# Mutating a minibinder against a cyclic nucleotide-binding domain

The target is a cyclic nucleotide-binding domain-containing protein from Xanthomonadaceae.

Target sequence: MGTGIVERLAADDGRRLIAALAEFRLLAGLDAAAAQLAQAGELLDVGTGQAFITQGAPETDVFFIVSGSVDVLVNGKVVNTRRAGDHVGEMAAIEPAQLRAATVTAREPTVVLKVPEIDFSRLRIHTPSSGGGWPRPFRAV

Starting minibinder: SALDEYFENRDKIIELLKRLKEYNEEAFKELKQKFYVAQEGGSFEQLVELKRILERYEEEYRAAR

Backbone model:
């Protein structure tokens, strides 16, 4: 039931996939970031109506929509639609054990790049984590 | 870059939400849920709007002190 698109994107060491990812608004022609994602991720075919993110589930992967379109549902109600060039499934947590806030289903035959959360996070240009090591000469009152 | 701006906005939202929890738990519960839904749906526009809302809460909180 595949679209054939996965095979074409993976050909030639993933060069077509990298080119497609570099056209995402988020990546804005950052070829190195696109290559990093392509290397880290797994291409999947998603059939019409198939959910690949389920509300309440514990998985944390981020998905880049390379072809097709999806619906985002909360409690069974469509709250947004995303398409090729968008990503879904980001879950930066404020509190521990955050579960999926929405379900994401394909509206048509769709190809996604499934990326582990750690590899998505590695895209950021360095930002000091909590507890950064700057010398602190005094407390602000 | 667009990637830098995206992560800067997200980090700021997380920071604002953590502070909001300390002074307005009711708003925190509501806006935290909006944050998770916006992230899941990959909506940069919703994240920017959420950031504006959170900044208004903090501005009003500071003005009331």
């Amino acid at each position: 039931m595949g679209t054939g698109i996965v095979e074409r994107l993976a050909a030639d060491d993933g060069r077509r996939l990298i080119a497609a990812l570099a056209e995402f608004r988020l990546l804005a022609g950052l070829d190195a970031a696109a290559a990093q994602l392509a290397q880290a991720g797994e291409l999947l075919d998603v059939g019409t109506g198939q959910a690949f993110i389920t509300q309440g589930a514990p998985e944390t992967d981020v998905f880049f929509i390379v072809s097709g379109s999806v619906d985002v549902l909360v409690n069974g109600k469509v709250v947004n639609t995303r398409r090729a060039g968008d990503h879904v499934g980001e879950m930066a947590a404020i509190e521990p054990a955050q579960l999926r806030a929405a379900t994401v289903t394909a509206r048509e035959p769709t190809v996604v790049l499934k990326v582990p959360e750690i590899d998505f996070s590695r895209l950021r240009i360095h930002t000091p984590s909590s507890g950064g090591g700057w010398p602190r000469p005094f407390r602000a009152v | 870059s667009a990637l830098d701006e995206y992560f800067e906005n997200r980090d700021k939202i997380i920071e604002l939400l953590k502070r909001l929890k300390e002074y307005n738990e009711e708003a925190f519960k509501e806006l935290k849920q909006k944050f998770y839904v916006a992230q899941e749906g990959g909506s940069f526009e919703q994240l920017v709007e959420l950031k504006r809302i959170l900044e208004r809460y903090e501005e009003e909180y500071r003005a009331a002190r």

Every structure and outcome here is computed, and none comes from a binding experiment.

## Helix 1 and the end of helix 2

The first candidate mutates the binder's leucine 3 to aspartate, which is predicted to diminish binding sharply. In helix 1, Leu3 nestles among the target's Leu26, Leu30 and Leu123. Asp3 reaches only Leu26 and loses a backbone hydrogen bond to it. A charged group probably suits this greasy patch poorly, and leucine stays.

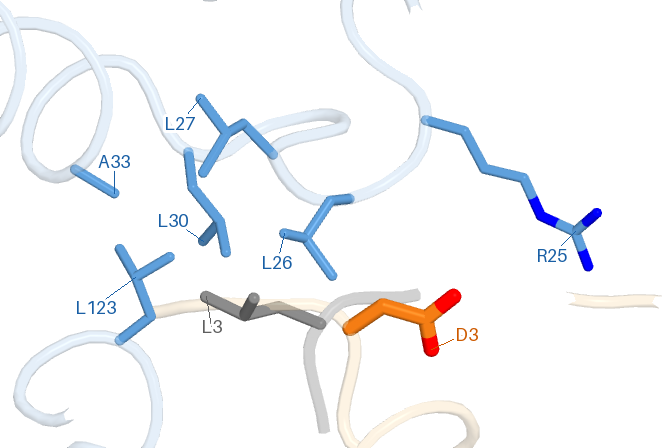
Leucine 3 to aspartate near the target's Leu26, Leu30 and Leu123, with the old side chain gray, the new one orange and target residues blue. Throughout, dashed lines are the polar contacts of just the one model drawn; the discussion ignores those that don't recur across predictions.

Lysine 32 to arginine, glutamate 40 to aspartate and glutamate 45 to methionine together rank lower and are dropped. Arg32 preserves a salt bridge to the target's Glu95, but Met45 gives up one to Arg25. In helix 2, Glu40 pairs with the target's Arg100 and hydrogen-bonds to the backbone of Gly89, Ala101 and Ala102, whereas the shorter Asp40 only touches Ala102. Either loss could matter.

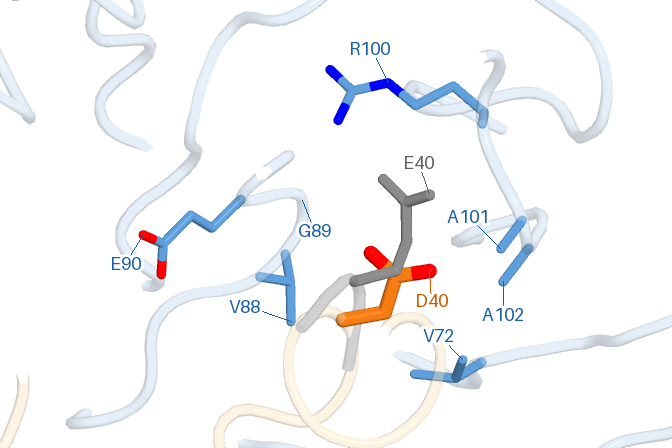
Glutamate 40 to aspartate, with the target's Gly89, Arg100, Ala101 and Ala102.

With tyrosine 6 to tryptophan, aspartate 11 to tryptophan and glutamine 39 to tyrosine, predicted affinity is far lower. The original residues hydrogen-bond to the target's His87 and Glu90 (Tyr6), pair with its Arg124 (Asp11) and bond to its Ala92 backbone (Gln39). The bulkier candidate has no reliable docked arrangement, so no single mutation can be blamed.

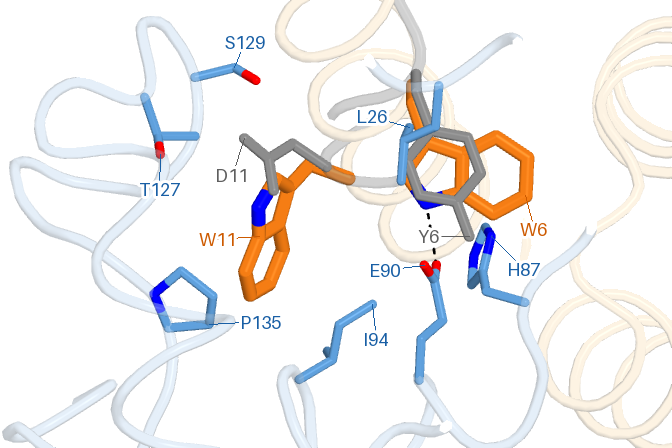
Tyrosine 6 to tryptophan and aspartate 11 to tryptophan, with target residues including Leu26, His87 and Glu90.

Alanine 2 to glycine leaves the ranking essentially unchanged and is not kept. Ala2 only grazes the target's Arg25, Leu26 and Ala28, and Gly2 still grazes Leu26, so the methyl group seems to contribute little.

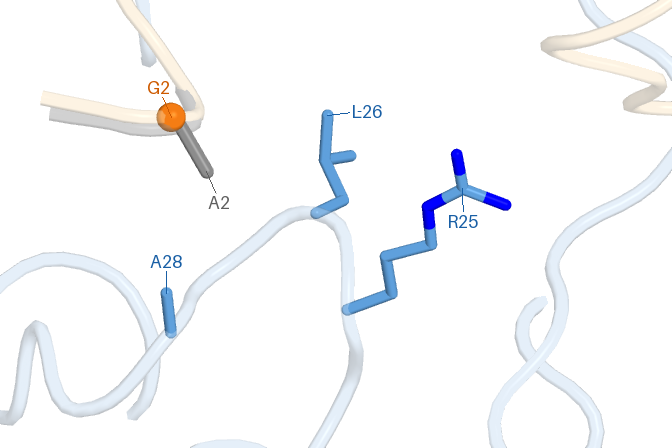
Alanine 2 to glycine beside the target's Arg25, Leu26 and Ala28.

## Around the turn between helices 2 and 3

Mutating glutamine 46 to asparagine, in helix 3, is predicted to be very damaging. Gln46 merely brushes the target's Asn80, and Asn46 has no lasting contact. The binder's Glu40 also stops packing against the target's Gly89 and Arg100, but the local contacts hardly explain so large a drop.

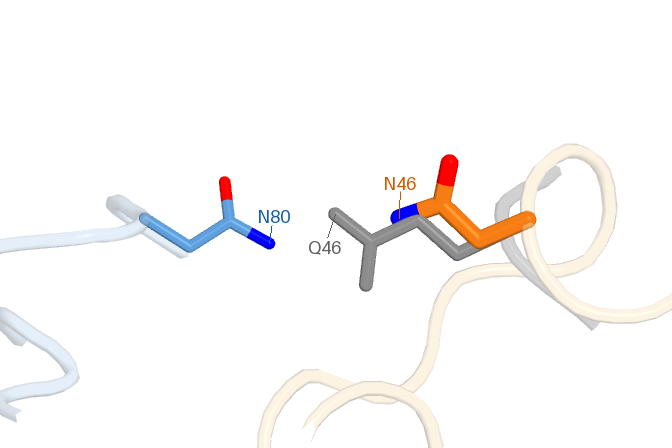
Glutamine 46 to asparagine near the target's Asn80.

Glycine 41 to alanine is predicted to boost binding. At the end of helix 2, Gly41 skims several target residues, while Ala41 settles against Val72 and Asn80. The binder's Phe44 also meets the target's Leu26. The methyl group plausibly fills a small gap, and alanine generally favors a helix more than glycine does. This becomes the best design so far.

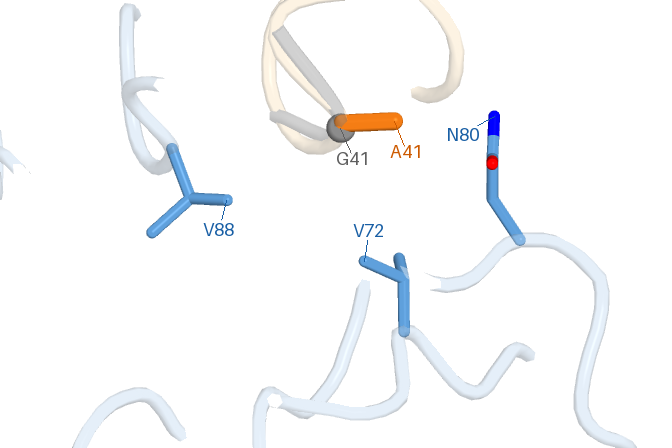
Glycine 41 to alanine, with the target's Val72, Asn80 and Val88.

## Helix 2 and the target's loops

The candidate with glutamine 39 to arginine is expected to be a much weaker binder. Gln39 lies along the target's Glu90, Met91 and Ala92. Arg39 forms a salt bridge with Glu90 but leaves the other two, giving up the hydrogen bond to Ala92. The charge pair apparently cannot replace a close fit against this loop.

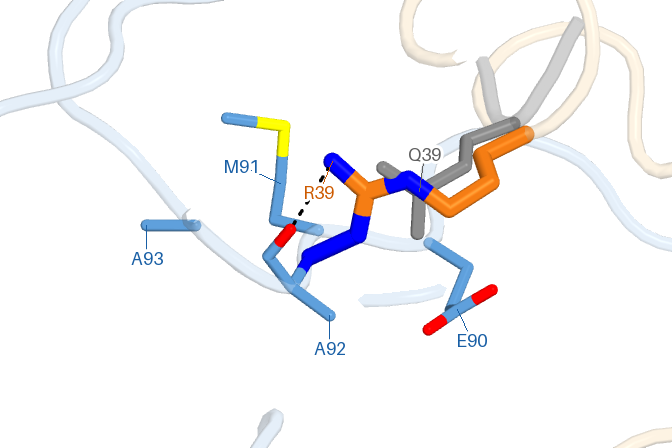
Glutamine 39 to arginine beside the target's Glu90, Met91 and Ala92.

Combining arginine 10 to phenylalanine, aspartate 11 to glutamate and glutamate 40 to tyrosine ranks far lower. Phe10 cannot reproduce the salt bridge from Arg10 to the target's Glu90, nor Tyr40 the one to Arg100, although Glu11 retains its charge. No dependable placement emerges, leaving the individual effects unknown.

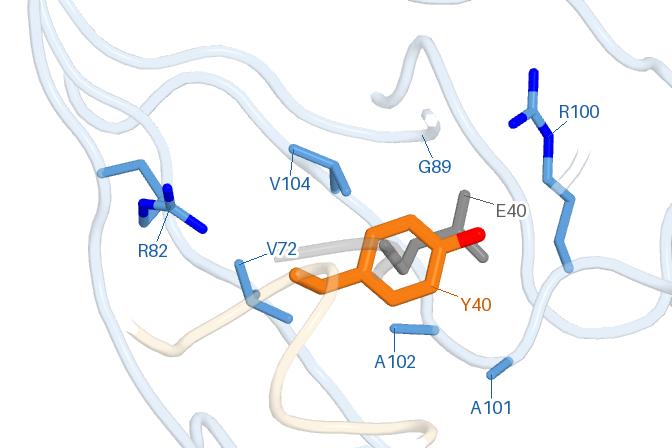
Glutamate 40 to tyrosine, with target residues including Gly89, Arg100 and Ala102.

Glutamate 40 to tryptophan, alone, is predicted to diminish binding greatly. The ring adds contacts with the target's Ile53 and Met91 but forfeits the Arg100 salt bridge and the hydrogen bonds to Ala101 and Ala102. Nearby, the binder's Val37 leaves the target's Val74, and Tyr36 loses its hydrogen bond to Ile94. Such bulk may push helix 2 out of position.

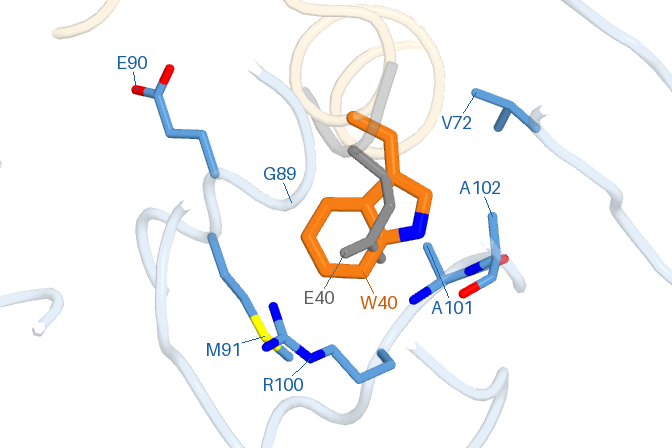
Glutamate 40 to tryptophan among the target's Gly89, Met91, Arg100 and Ala102.

Leucine 17 to tyrosine, phenylalanine 28 to methionine and glutamine 33 to glutamate are predicted to be tolerated, without a gain, and are left behind. Tyr17 rests on the target's Ile94 as leucine does. Met28 loses phenylalanine's hold on Ile94 and Glu95, and Glu33 loses a faint touch on Ala101. The binder's Lys32 now reaches Ile94, perhaps compensating.

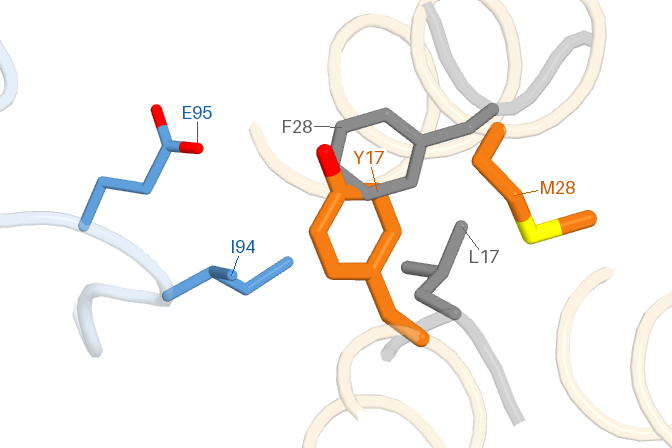
Leucine 17 to tyrosine and phenylalanine 28 to methionine, with the target's Ile94 and Glu95.

For glutamine 39 to leucine, predicted affinity is higher. Leu39 keeps the packing along the target's Glu90, Met91 and Ala92, though it cannot make glutamine's hydrogen bond. The binder's Phe35 gains contact with Ala92 as Arg10 loses it. Taken with the arginine result, this suggests that covering the loop matters more than polar bonding. Leu39 joins Ala41 in the best design so far.

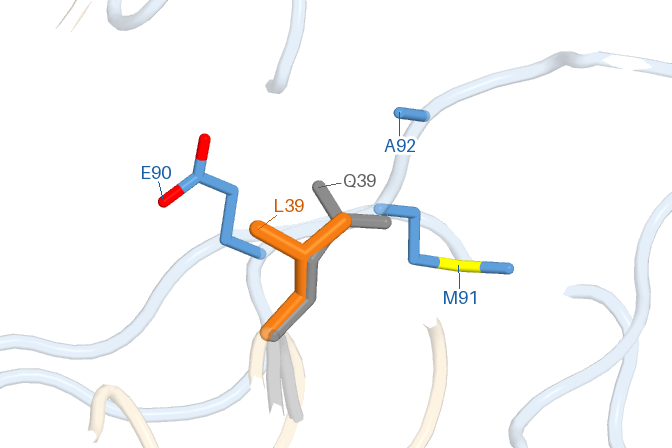
Glutamine 39 to leucine against the target's Glu90, Met91 and Ala92.

## Both ends of the interface

Aspartate 11 to threonine, lysine 18 to isoleucine and glutamate 45 to asparagine are together predicted to be highly damaging. They remove the acids that pair with the target's Arg124 and Arg25, plus a lysine that skims its Ile94. Lost charge pairing is a possible cause, but the model cannot place this candidate with any certainty.

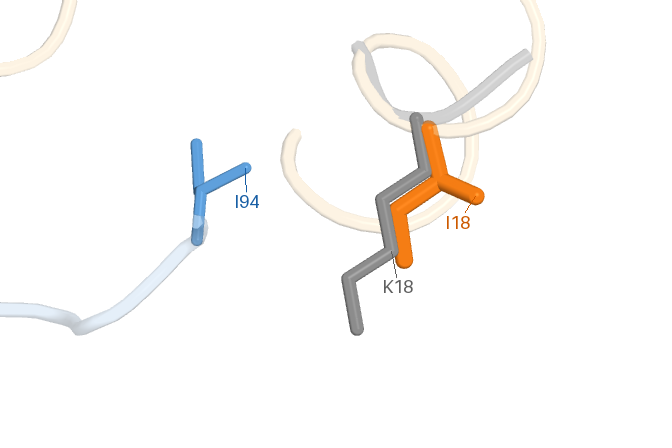
Lysine 18 to isoleucine near the target's Ile94, with the variant laid onto the earlier design's pose.

Alanine 2 to phenylalanine, glutamate 40 to leucine and serine 43 to aspartate give what is expected to be a stronger binder. Phe2 turns a glancing touch into packing on the target's Arg25 and Leu26. Leu40 gives up the salt bridge but fits against Gly89, Arg100, Ala101 and Ala102, with backbone hydrogen bonds to Gly89 and Glu90. In the binder's loop, where serine hardly engages, Asp43 hydrogen-bonds to the target's Asn80 and pairs with Arg82. The credit cannot be divided, and all three enter the best design so far.

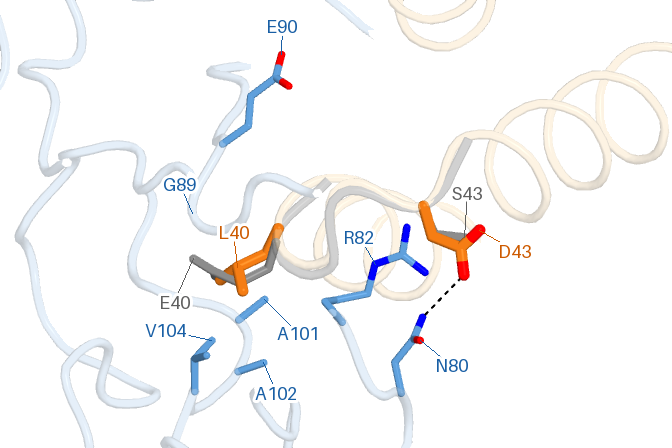
Glutamate 40 to leucine and serine 43 to aspartate, with the target's Asn80, Arg82, Gly89 and Ala102.

Aspartate 11 to tryptophan, this time alone, ranks lower. The salt bridge to the target's Arg124 disappears, and the binder docks differently, with Trp11 against Leu26, Phe120 and Ile125. The aspartate may help anchor the original orientation, and it stays.

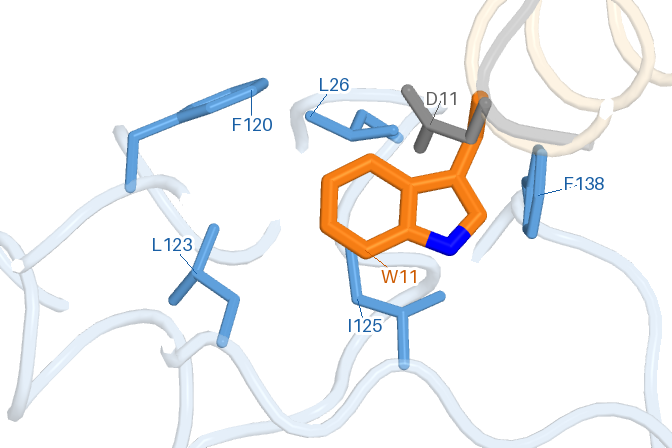
Aspartate 11 to tryptophan near the target's Leu26, Phe120 and Ile125, with the old binder laid onto the new pose.

Tyrosine 36 to phenylalanine makes little difference to predicted affinity. Either ring sits on the target's Ile94 and Gln98, so the hydroxyl's hydrogen bond to Gln98 looks dispensable. Tyrosine is retained.

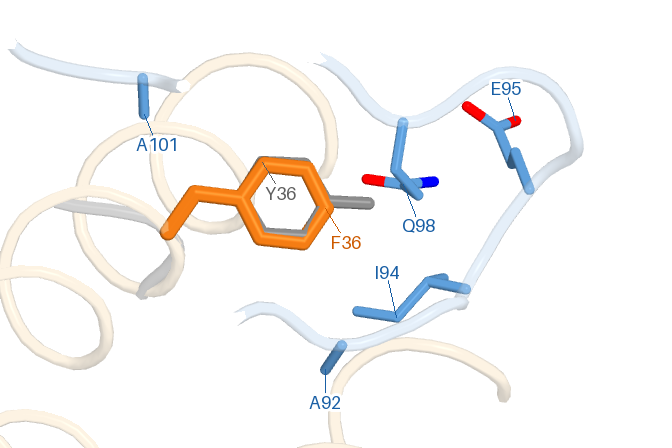
Tyrosine 36 to phenylalanine beside the target's Ile94 and Gln98.

A candidate carrying leucine 3 to isoleucine, aspartate 4 to glutamate and glutamine 46 to leucine ranks about level and is not adopted. Ile3 still covers the target's Leu26, Leu30 and Leu123, consistent with a need for nonpolar packing. Glu4 trades a hydrogen bond to the target's His126 for contact with Thr127 and Pro128, while Leu46 brushes Asn80 just as glutamine does.

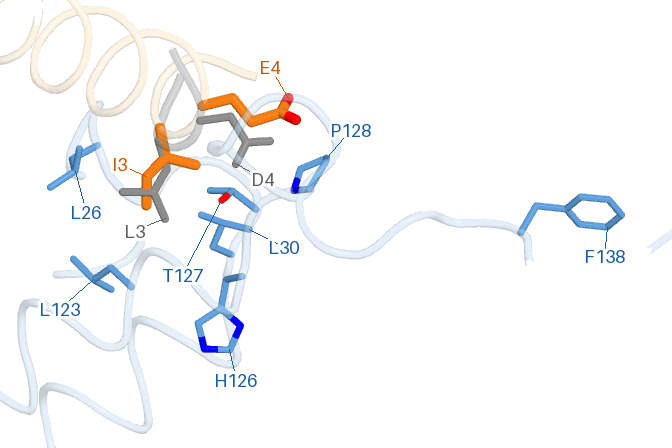
Leucine 3 to isoleucine and aspartate 4 to glutamate, with target residues including Leu26, Leu30, Leu123 and His126.

Glutamate 15 to lysine is predicted to be neutral and is not carried forward. Neither side chain at this helix 1 position holds on to the target, which probably explains why reversing the charge matters so little.

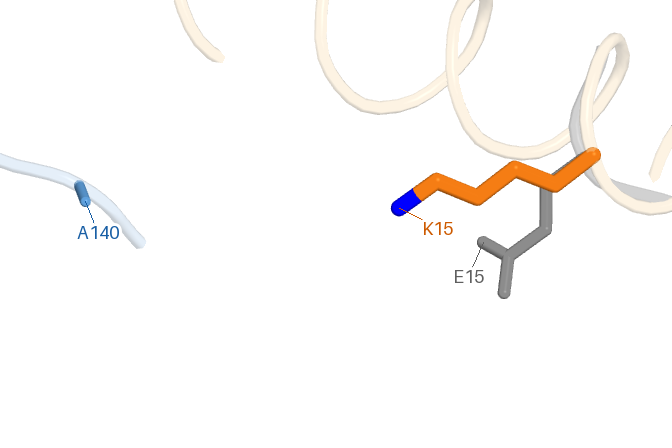
Glutamate 15 to lysine, with the target's Ala140.

## What the target favors

The best design overall carries Phe2, Leu39, Leu40, Ala41 and Asp43. It ranks far higher than the start, and its interface is predicted with confidence.

Final minibinder: SFLDEYFENRDKIIELLKRLKEYNEEAFKELKQKFYVALLAGDFEQLVELKRILERYEEEYRAAR

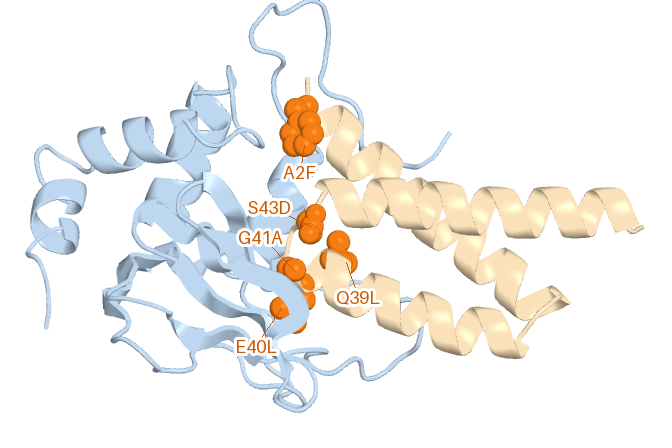
The final complex, with the target pale blue, the binder pale orange and side chains that differ from the start as orange spheres.

On helix 1, the predictions favor a branched nonpolar side chain at binder position 3, facing the target's leucines. They also support keeping Asp11 opposite the target's Arg124. The binder's Tyr6 and Arg10 engage the target's Glu90, and Phe7 packs on its Phe120 and Leu123, though none is tested alone.

Around the end of helix 2, the predictions favor leucine at binder position 39 along the target's Glu90 to Ala92, and alanine at 41 against its Val72. Leu40, an aromatic at 2 and an acid at 43 facing the target's Arg82 are favored as a set. The binder's Ile14, Leu17, Phe28, Phe35 and Tyr36 surround the target's Ile94, with some room for substitution.

The predictions argue against aspartate at binder position 3, arginine at 39, tryptophan at 11 or 40, and asparagine at 46. An added salt bridge or a larger ring is not favored when it costs the close fit along the target's loops.